Designing a nanobody against a PemK/MazF family toxin

The target was a type II toxin-antitoxin system PemK/MazF family toxin from Coriobacteriia, possibly a single domain of it.

Target sequence: MTSSTPRLEQWEVWIAYVRFADNPNKGKARPVLVYNEDGDAYLCFKITSKIGDTPFKSIVLDDWKSLGLAKRSRLQLEPQYKIAKSEFGTRIGKASSELASRIEAEFRKLNGSTPS

Starting nanobody, numbered sequentially along the chain: EVQLVESGGGLVEAGGSLRLSCVASGLTFSKVHMAWFRQVPGQEREFVSHIDPDGGETYYADSVKGRFTISRDNAKNAMYLQMNELKPDDTAVYYCAAIRFRGITYREGKVEYFWGQGTQVTVSS

The two are predicted to dock like this:
């Protein structure tokens, strides 16, 4: 095997190294949803199986099995995580077009409308 | 040198069971992620299952969820795949993979992959 850079597409679910916001010298490999390429990195949404209270806007992933997840999970829409292309490990799934559309709609609500 | 050695493959009738094993050497097993992949000739390698270093989180492809169980025994440097309710579509070469995330405090981290040679699983109808 000679691959050193995984090929990533939008809406794929990967186990990737997510650095802690309050201590970015440390992190944990965990599920993320790939959103947009940003230079030599990707902007991603973090996936968590913790369903309890969170200050972050999130989407419950009822379709978790098709995403490769072990159990019902939450997609955190904020903050996004910038993850270097070299820090992605295992692709475990991909969001359906229906889920992708829902995520886009909810994420755009967070960025607000620009009334003229 | 990192070595991953799979075993437990073979021929089994549909509906049957097999247990695959992967024994690792040359790395700190309790610090790496482990996974199973499978490949049918002429197709891309397909994700099957992934297990975190302490065994706390496991992940499965939709096609195997509920039938396959990944586990690990860090004292033995071993990972396992229990495969139940096997179907002809499960026929493939199964590969053990070790995935090492190397975080560096001021530089970009990187992922290293280590692969076994594979073990054949054949499910007859």
């Amino acid at each position: 095997m000679t691959s050193s850079t995984p090929r990533l597409e939008q809406w794929e679910v990967w186990i990737a190294y997510v650095r802690f916001a309050d201590n970015p010298n440390k992190g944990k490999a965990r599920p993320v949803l790939v959103y947009n390429e940003d230079g030599d990195a990707y902007l991603c949404f973090k996936i968590t199986s913790k369903i309890g209270d969170t200050p972050f806007k999130s989407i419950v992933l009822d379709d978790w099995k098709s995403l490769g997840l072990a159990k019902r999970s939450r997609l955190q829409l904020e903050p996004q995580y910038k993850i270097a292309k070299s820090e992605f490990g295992t692709r475990i799934g991909k969001a359906s077009s229906e889920l992708a559309s829902r995520i886009e709609a909810e994420f755009r609500k967070l960025n607000g409308s620009t009334p003229s | 040198e990192v070595q991953l050695v799979e075993s437990g493959g073979g021929l089994v009738e549909a509906g049957g069971s097999l247990r695959l094993s992967c024994v690792a050497s040359g790395l700190t097993f309790s610090k790496v992620h482990m996974a199973w992949f499978r490949q049918v000739p002429g197709q891309e390698r397909e994700f099957v299952s992934h297990i975190d270093p302490d065994g706390g989180e496991t992940y499965y492809a939709d096609s195997v969820k509920g039938r396959f169980t990944i586990s690990r025994d860090n004292a033995k440097n071993a990972m396992y795949l229990q495969m139940n309710e096997l179907k002809p579509d499960d026929t493939a070469v199964y590969y053990c993979a070790a995935i090492r995330f190397r975080g560096i405090t001021y530089r970009e981290g990187k992922v290293e992959y280590f692969w076994g040679q594979g073990t054949q699983v054949t499910v007859s109808s």

All structures and binding effects described here came from computation rather than measurement.

1. The CDR3 mutation p.Tyr106Pro left the design about level with the baseline, the starting nanobody, in the prediction. Tyr106 had no consistent contact with the target, whereas proline rested against target Arg19. That added contact brought no clear advantage, and the baseline was kept.

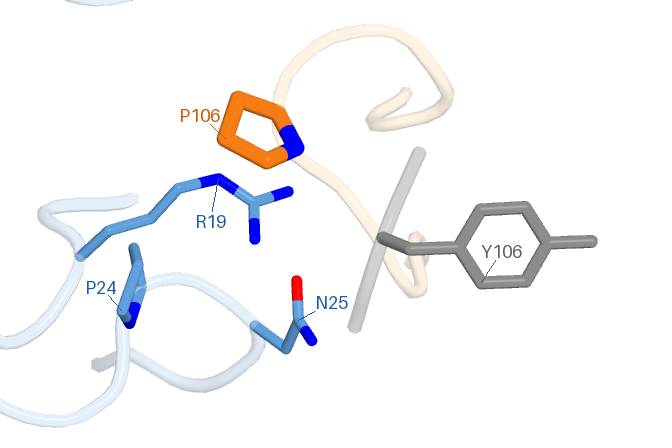
The p.Tyr106Pro site near target Arg19, Pro24 and Asn25, with the old binder overlaid on the new pose, the old side chain gray, the new one orange and target residues blue. In every panel, a dashed line is a polar contact in that particular model; the text follows the consensus of the predictions, so the two can differ.

2. Combining p.Ile104Arg and p.Val111Ile in CDR3 gave a design that underperformed badly in silico, with no reliable binding pose. Ile104 had only grazed target Arg19, but Val111 had formed a backbone-to-backbone hydrogen bond with target Ser86 and lain against Glu87, Phe88 and Gly89. Charge repulsion near Arg19 or crowding at position 111 could have been responsible.

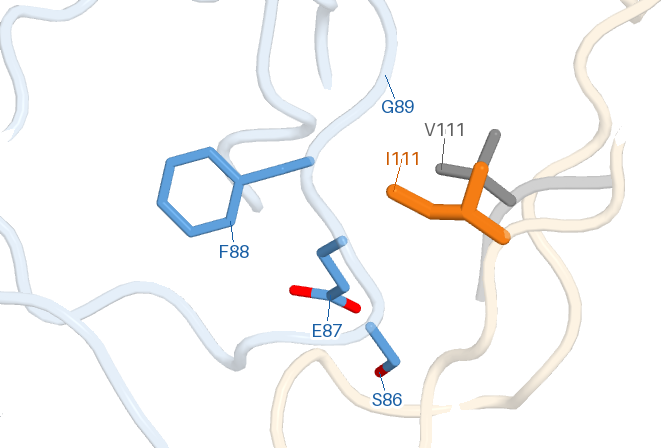
The p.Val111Ile site beside target Ser86, Glu87, Phe88 and Gly89.

3. With p.Gly109Leu and p.Lys110Tyr, both in CDR3, the design came out far behind in the prediction and could not be placed confidently on the target. The Gly109 backbone had hydrogen-bonded to target Ser86, while Lys110 brushed Ser86 and Glu87. Two bulky substitutions may have disturbed the fit along this target loop, although their effects were not separated.

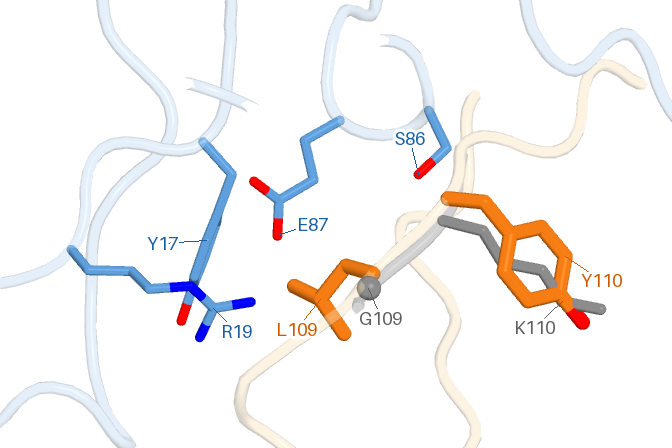
The p.Gly109Leu and p.Lys110Tyr sites with target Tyr17, Arg19, Ser86 and Glu87.

4. A design carrying p.Tyr59Val in CDR2 and p.Val111Tyr in CDR3 fell far behind the baseline in silico. No dependable pose emerged. Tyr59 had covered the target's nonpolar Ile15, Pro31 and Ile92, and Val111 had fitted along target residues 86 to 89. One side chain had shrunk and the other grown, and either change might have spoiled the fit.

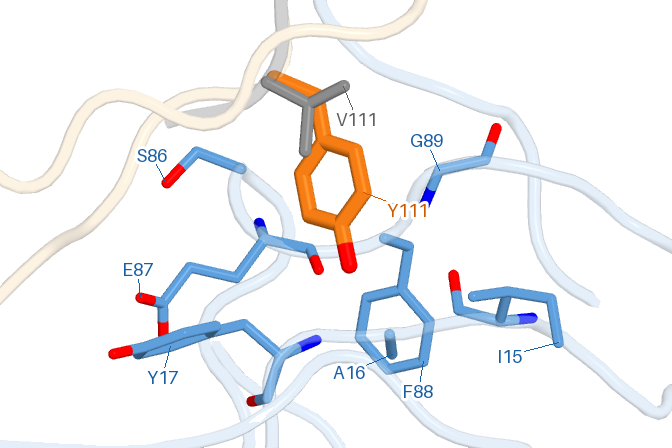
The p.Val111Tyr variant laid onto the earlier pose, near target Tyr17 and residues Ser86 to Gly89.

5. The CDR3 pair p.Phe101Tyr and p.Lys110Ile underperformed by a wide margin in silico. Phe101 had nestled against target Ile15, Ala16, Tyr17, Ala29 and Gly89. Tyrosine traded the Ile15 packing for a hydrogen bond to that residue's backbone, while binder His50 lost its hydrogen bond to target Thr90. Ile110, like lysine, merely skimmed target Ser86 and Glu87. The hydroxyl may have suited this largely nonpolar site poorly, but the lost lysine charge could also have mattered.

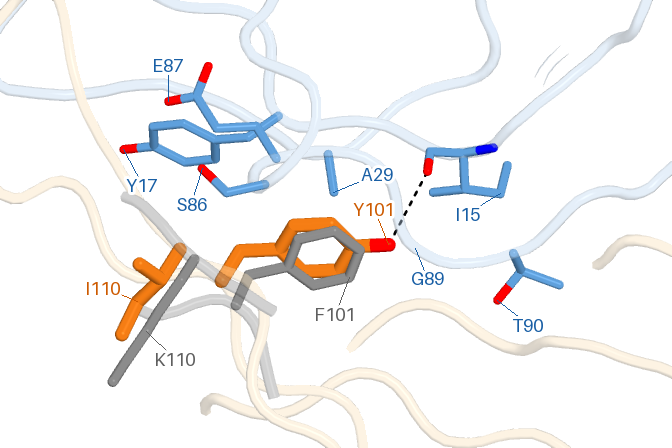
The p.Phe101Tyr and p.Lys110Ile sites among target Ile15, Tyr17, Ala29, Ser86, Glu87 and Thr90.

6. On its own, p.Tyr59Val came out far behind in the prediction and yielded no trustworthy pose. Valine probably could not span target Ile15, Pro31 and Ile92 as the aromatic ring had, so hydrophobicity alone seemed insufficient. This mutation was enough to account for design 4, leaving the effect of p.Val111Tyr unknown.

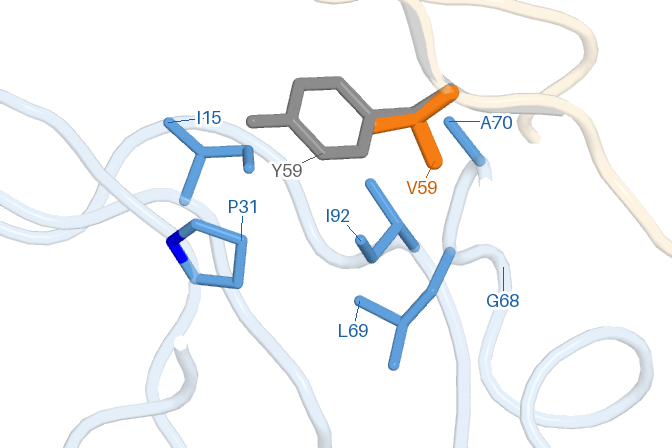
The p.Tyr59Val variant laid onto the earlier pose, with target Ile15, Pro31, Leu69 and Ile92.

7. Together, p.Ile104Trp and p.Gly109His in CDR3 underperformed the baseline in silico. Tryptophan lost the faint contact that isoleucine had made with target Arg19. His109 preserved the backbone hydrogen bond to target Ser86, so that bond did not require glycine. These small contact changes did not clearly explain the decline.

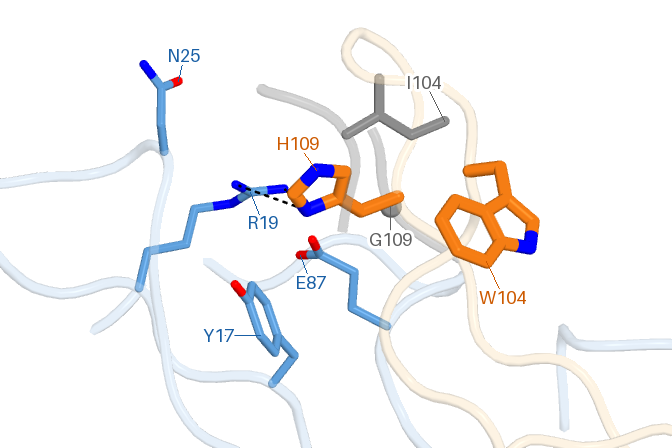
The p.Gly109His and p.Ile104Trp sites near target Tyr17, Arg19, Asn25 and Glu87.

8. The CDR3 mutations p.Glu108Asp and p.Tyr113Arg outperformed the baseline in silico. Neither acidic residue at position 108 made lasting target contact. Arg113 kept tyrosine's hydrogen bonds to the backbone of target Phe88 and Gly89 and reached target Pro6. It no longer packed against Gly89, but binder Ile99 now did. Arginine's length and multiple hydrogen-bond donors plausibly suited the exposed backbone, though the gain belonged to the pair. Both mutations entered the baseline.

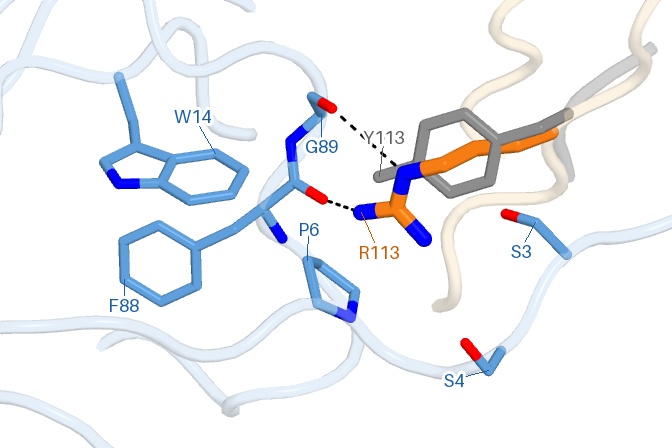
The p.Tyr113Arg site with target Ser4, Pro6, Trp14, Phe88 and Gly89.

9. Introducing p.Tyr59Thr in CDR2 put the design far behind the new baseline in the prediction, without a credible pose. Tyr59 had been contacting target Ile15, Pro31, Leu69 and Ile92. Threonine, like valine, is short and branched, and their shared result suggested that this patch needed the reach and broad face of a ring.

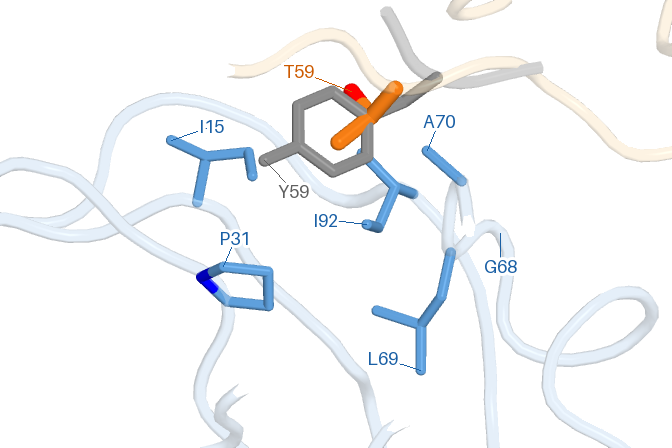
The p.Tyr59Thr site with target Ile15, Pro31, Leu69 and Ile92.

10. Pairing p.His33Asp in CDR1 with p.Arg113Thr in CDR3 led to severe underperformance in silico, and the pose became uncertain. His33 had only light contact with target Ala29, whereas Arg113 had met target Pro6 and bonded to the Phe88 and Gly89 backbone. Threonine was probably too short to replace those bonds, though a negative charge near Ala29 might also have been costly.

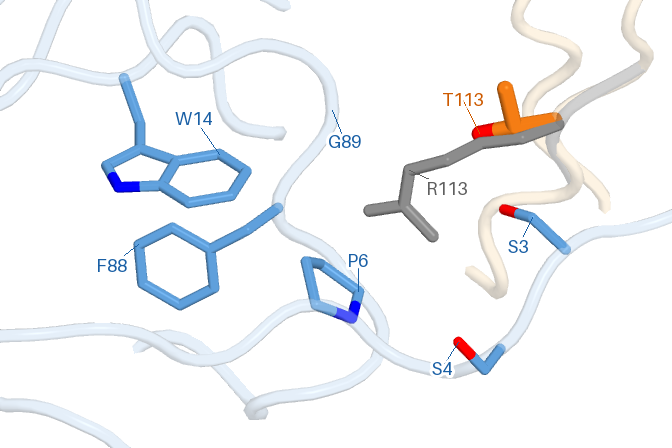
The p.Arg113Thr variant laid onto the earlier pose, near target Pro6, Phe88 and Gly89.

11. The design with p.Phe101Tyr and p.Val111Ile in CDR3 came out far behind in the prediction. Tyr101 again hydrogen-bonded to the target Ile15 backbone, this time losing contact with Ala16. Ile111 lacked valine's backbone bond to target Ser86 and its contact with Gly89. Binder Ile99 and Arg113 also lost their interactions with target Gly89. Two slight enlargements had apparently loosened CDR3 around one target residue, although neither was tested alone.

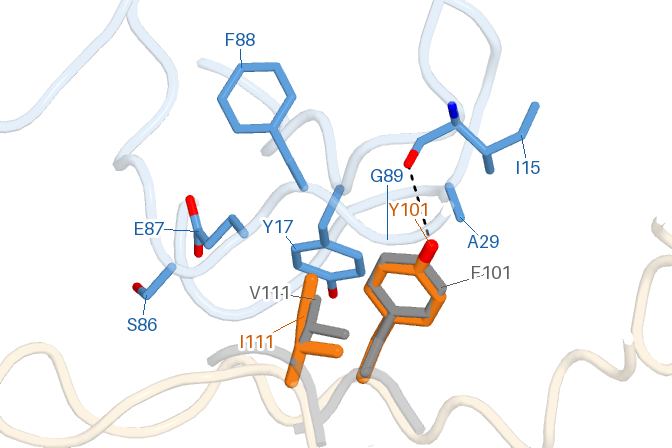
The p.Phe101Tyr and p.Val111Ile sites with target Ile15, Tyr17, Ala29 and residues Ser86 to Gly89.

12. The single CDR3 mutation p.Phe101Val underperformed heavily in silico, leaving no well-defined pose. Phenylalanine had bridged target Ala16, Tyr17, Ala29 and Gly89. Alanine and glycine leave room for a ring to lie close to a strand, and valine probably left much of that space empty.

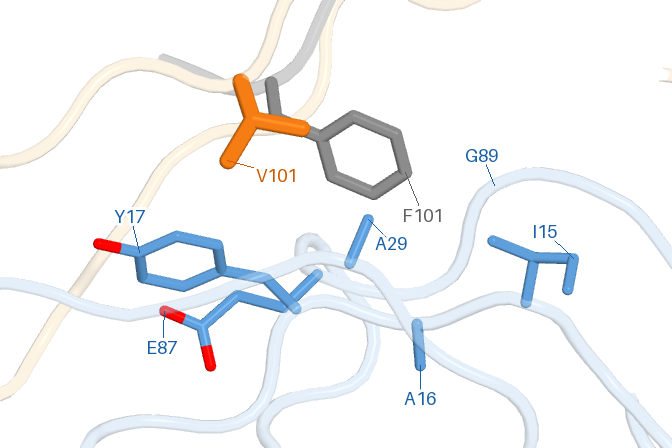
The p.Phe101Val site with target Ala16, Tyr17, Ala29 and Gly89.

13. With p.Lys110Arg in CDR3, the design came out ahead in the prediction. Arginine, like lysine, made only glancing contact with target Ser86 and Glu87, so the contacts did not explain the gain. Its more widely spread positive charge may have suited the neighborhood of the acidic Glu87. Arg110 was carried into the baseline.

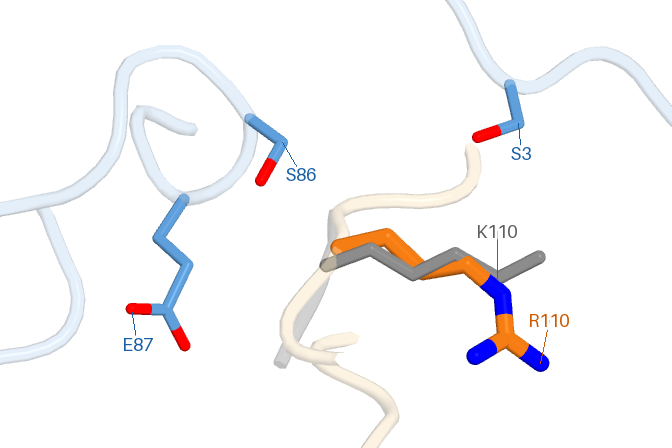
The p.Lys110Arg site near target Ser3, Ser86 and Glu87.

14. The combination of p.His50Arg in CDR2 and p.Phe114Ala in CDR3 greatly underperformed in silico and gave no convincing pose. His50 had sat against target Ile15 and Thr90, hydrogen-bonding to the latter, and Phe114 had touched target Met1. A long, charged arginine may have fitted the histidine site poorly, but removal of the Phe114 ring was an equally untested explanation.

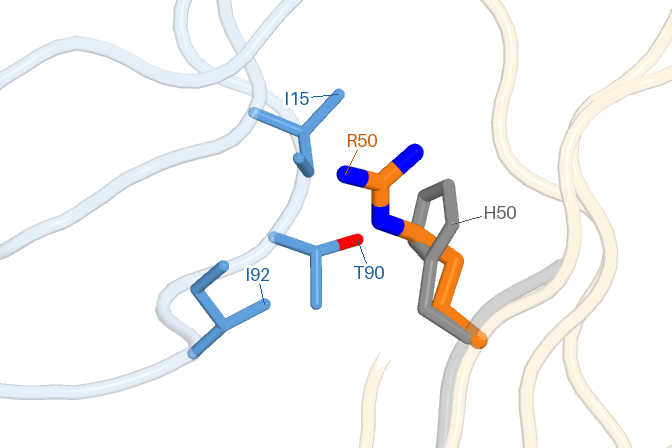
The p.His50Arg variant laid onto the earlier pose, beside target Ile15, Thr90 and Ile92.

15. Applied to the baseline that now held Arg110, p.Phe101Val came out far behind in the prediction. Once more, no reliable pose remained. The repetition supported the inference that the surface formed by target Ala16, Tyr17, Ala29 and Gly89 needed more than a small nonpolar side chain.

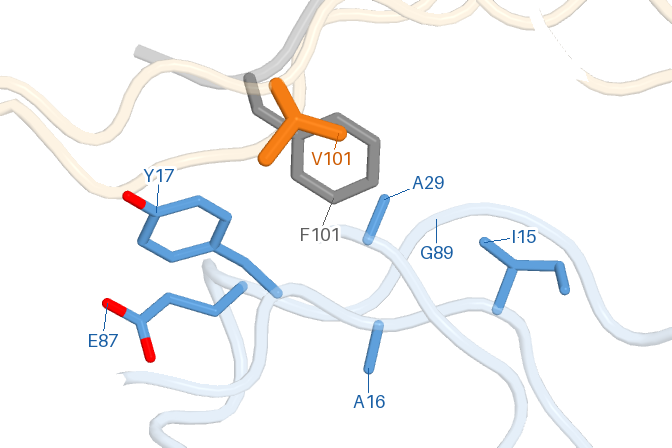
The p.Phe101Val site facing target Ile15, Ala16, Tyr17, Ala29 and Gly89.

16. Making p.Arg110Ile and p.Arg113Phe in CDR3 caused the design to underperform sharply in silico. Arg113 had hydrogen-bonded to the backbone of target Ser4, Phe88 and Gly89 and contacted Pro6, whereas phenylalanine only leaned on Gly89. Ile110 grazed target Ser86 but no longer Glu87. The pose shifted, with binder His50 and Ile99 losing their packing against target Thr90 and Gly89, respectively. Unlike tyrosine and arginine, phenylalanine has no side-chain donor, which likely contributed, although two positive charges had also gone.

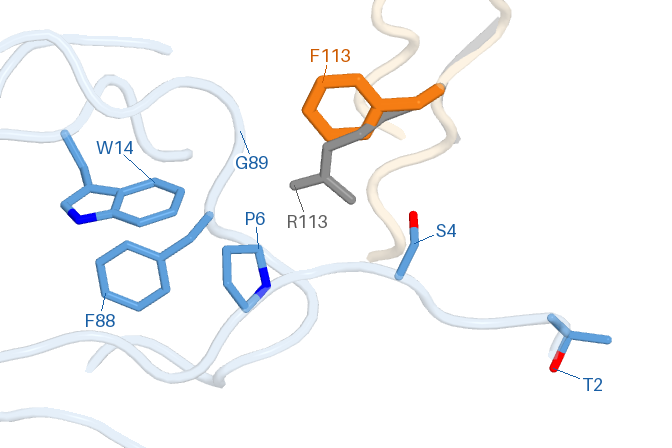
The p.Arg113Phe site with target Ser4, Pro6, Phe88 and Gly89.

17. A design with p.Thr58Phe in CDR2 and p.Glu112Leu in CDR3 came out behind in the prediction. Both residues at position 58 scarcely reached target Ala70, and neither at position 112 held a target contact. Binder Phe101 gained contact with target Ile15, but framework Lys65 lost its hydrogen bond to the target Leu69 backbone. The added hydrophobic groups found little to bury against, and the cost may have been indirect.

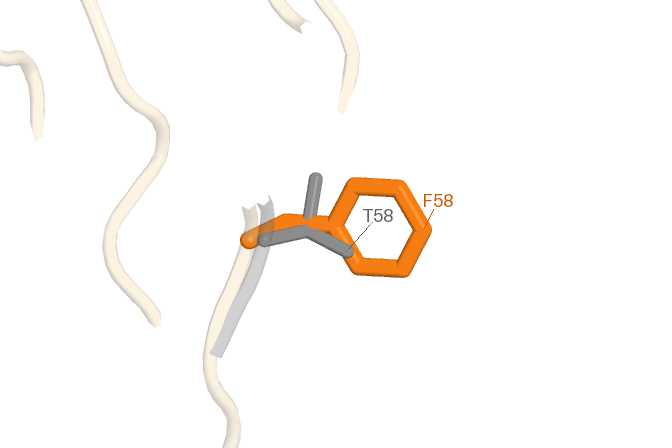
The p.Thr58Phe site, with no target residue close enough to be drawn.

18. Adding p.Pro53Ser in CDR2 and p.Tyr106Pro in CDR3 produced a design that outperformed the baseline in silico. Position 53 stayed clear of the target. Tyr106, which in this baseline hydrogen-bonded to target Asp40 and touched Ala84, gave way to a proline lying against target Arg19 and Pro24. The binder's Gly103 backbone also gained a hydrogen bond to Arg19. Proline may have steadied a useful loop shape, but it had been neutral in design 1, so Ser53 or the intervening mutations may have mattered. Both mutations were retained.

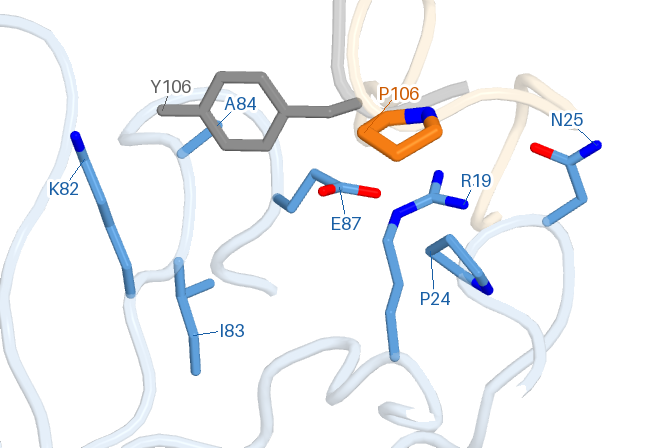
The p.Tyr106Pro site with target Arg19, Pro24, Asn25 and Ala84.

Design 18 was the best overall. It carried p.Pro53Ser, p.Tyr106Pro, p.Glu108Asp, p.Lys110Arg and p.Tyr113Arg, and came out far ahead of the starting nanobody in the prediction, with a confidently modelled interface.

Final sequence: EVQLVESGGGLVEAGGSLRLSCVASGLTFSKVHMAWFRQVPGQEREFVSHIDSDGGETYYADSVKGRFTISRDNAKNAMYLQMNELKPDDTAVYYCAAIRFRGITPRDGRVERFWGQGTQVTVSS

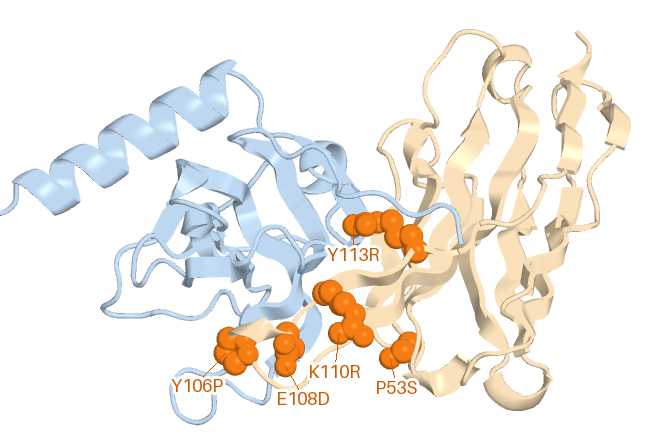
The whole final complex, with the target pale blue, the binder pale orange and side chains that differ from the start as orange spheres.

The predictions favored two aromatic anchors on the target's strands: binder Tyr59 over target Ile15, Pro31, Leu69 and Ile92, and binder Phe101 against target Ala16, Tyr17, Ala29 and Gly89. Short, branched replacements were strongly disfavored at both positions, and Tyr101 fared poorly in both pairings tried. Alongside these anchors, binder Phe47 covered target Thr90 and Ile92, while binder His50 combined packing with a hydrogen bond to Thr90.

Along target residues 86 to 89, the predictions favored close backbone contact from binder Gly109 and a compact Val111, arginine over lysine at position 110, and a long hydrogen-bond donor at position 113, best supplied by arginine. The final model also engaged target Arg19 through the backbone of binder residues 103 to 105, with Pro106 alongside. On evidence from paired mutations, the changes to avoid were extra bulk at binder positions 104, 109 and 111, loss of the donor at 113, and large hydrophobic groups at peripheral positions with little target surface to cover.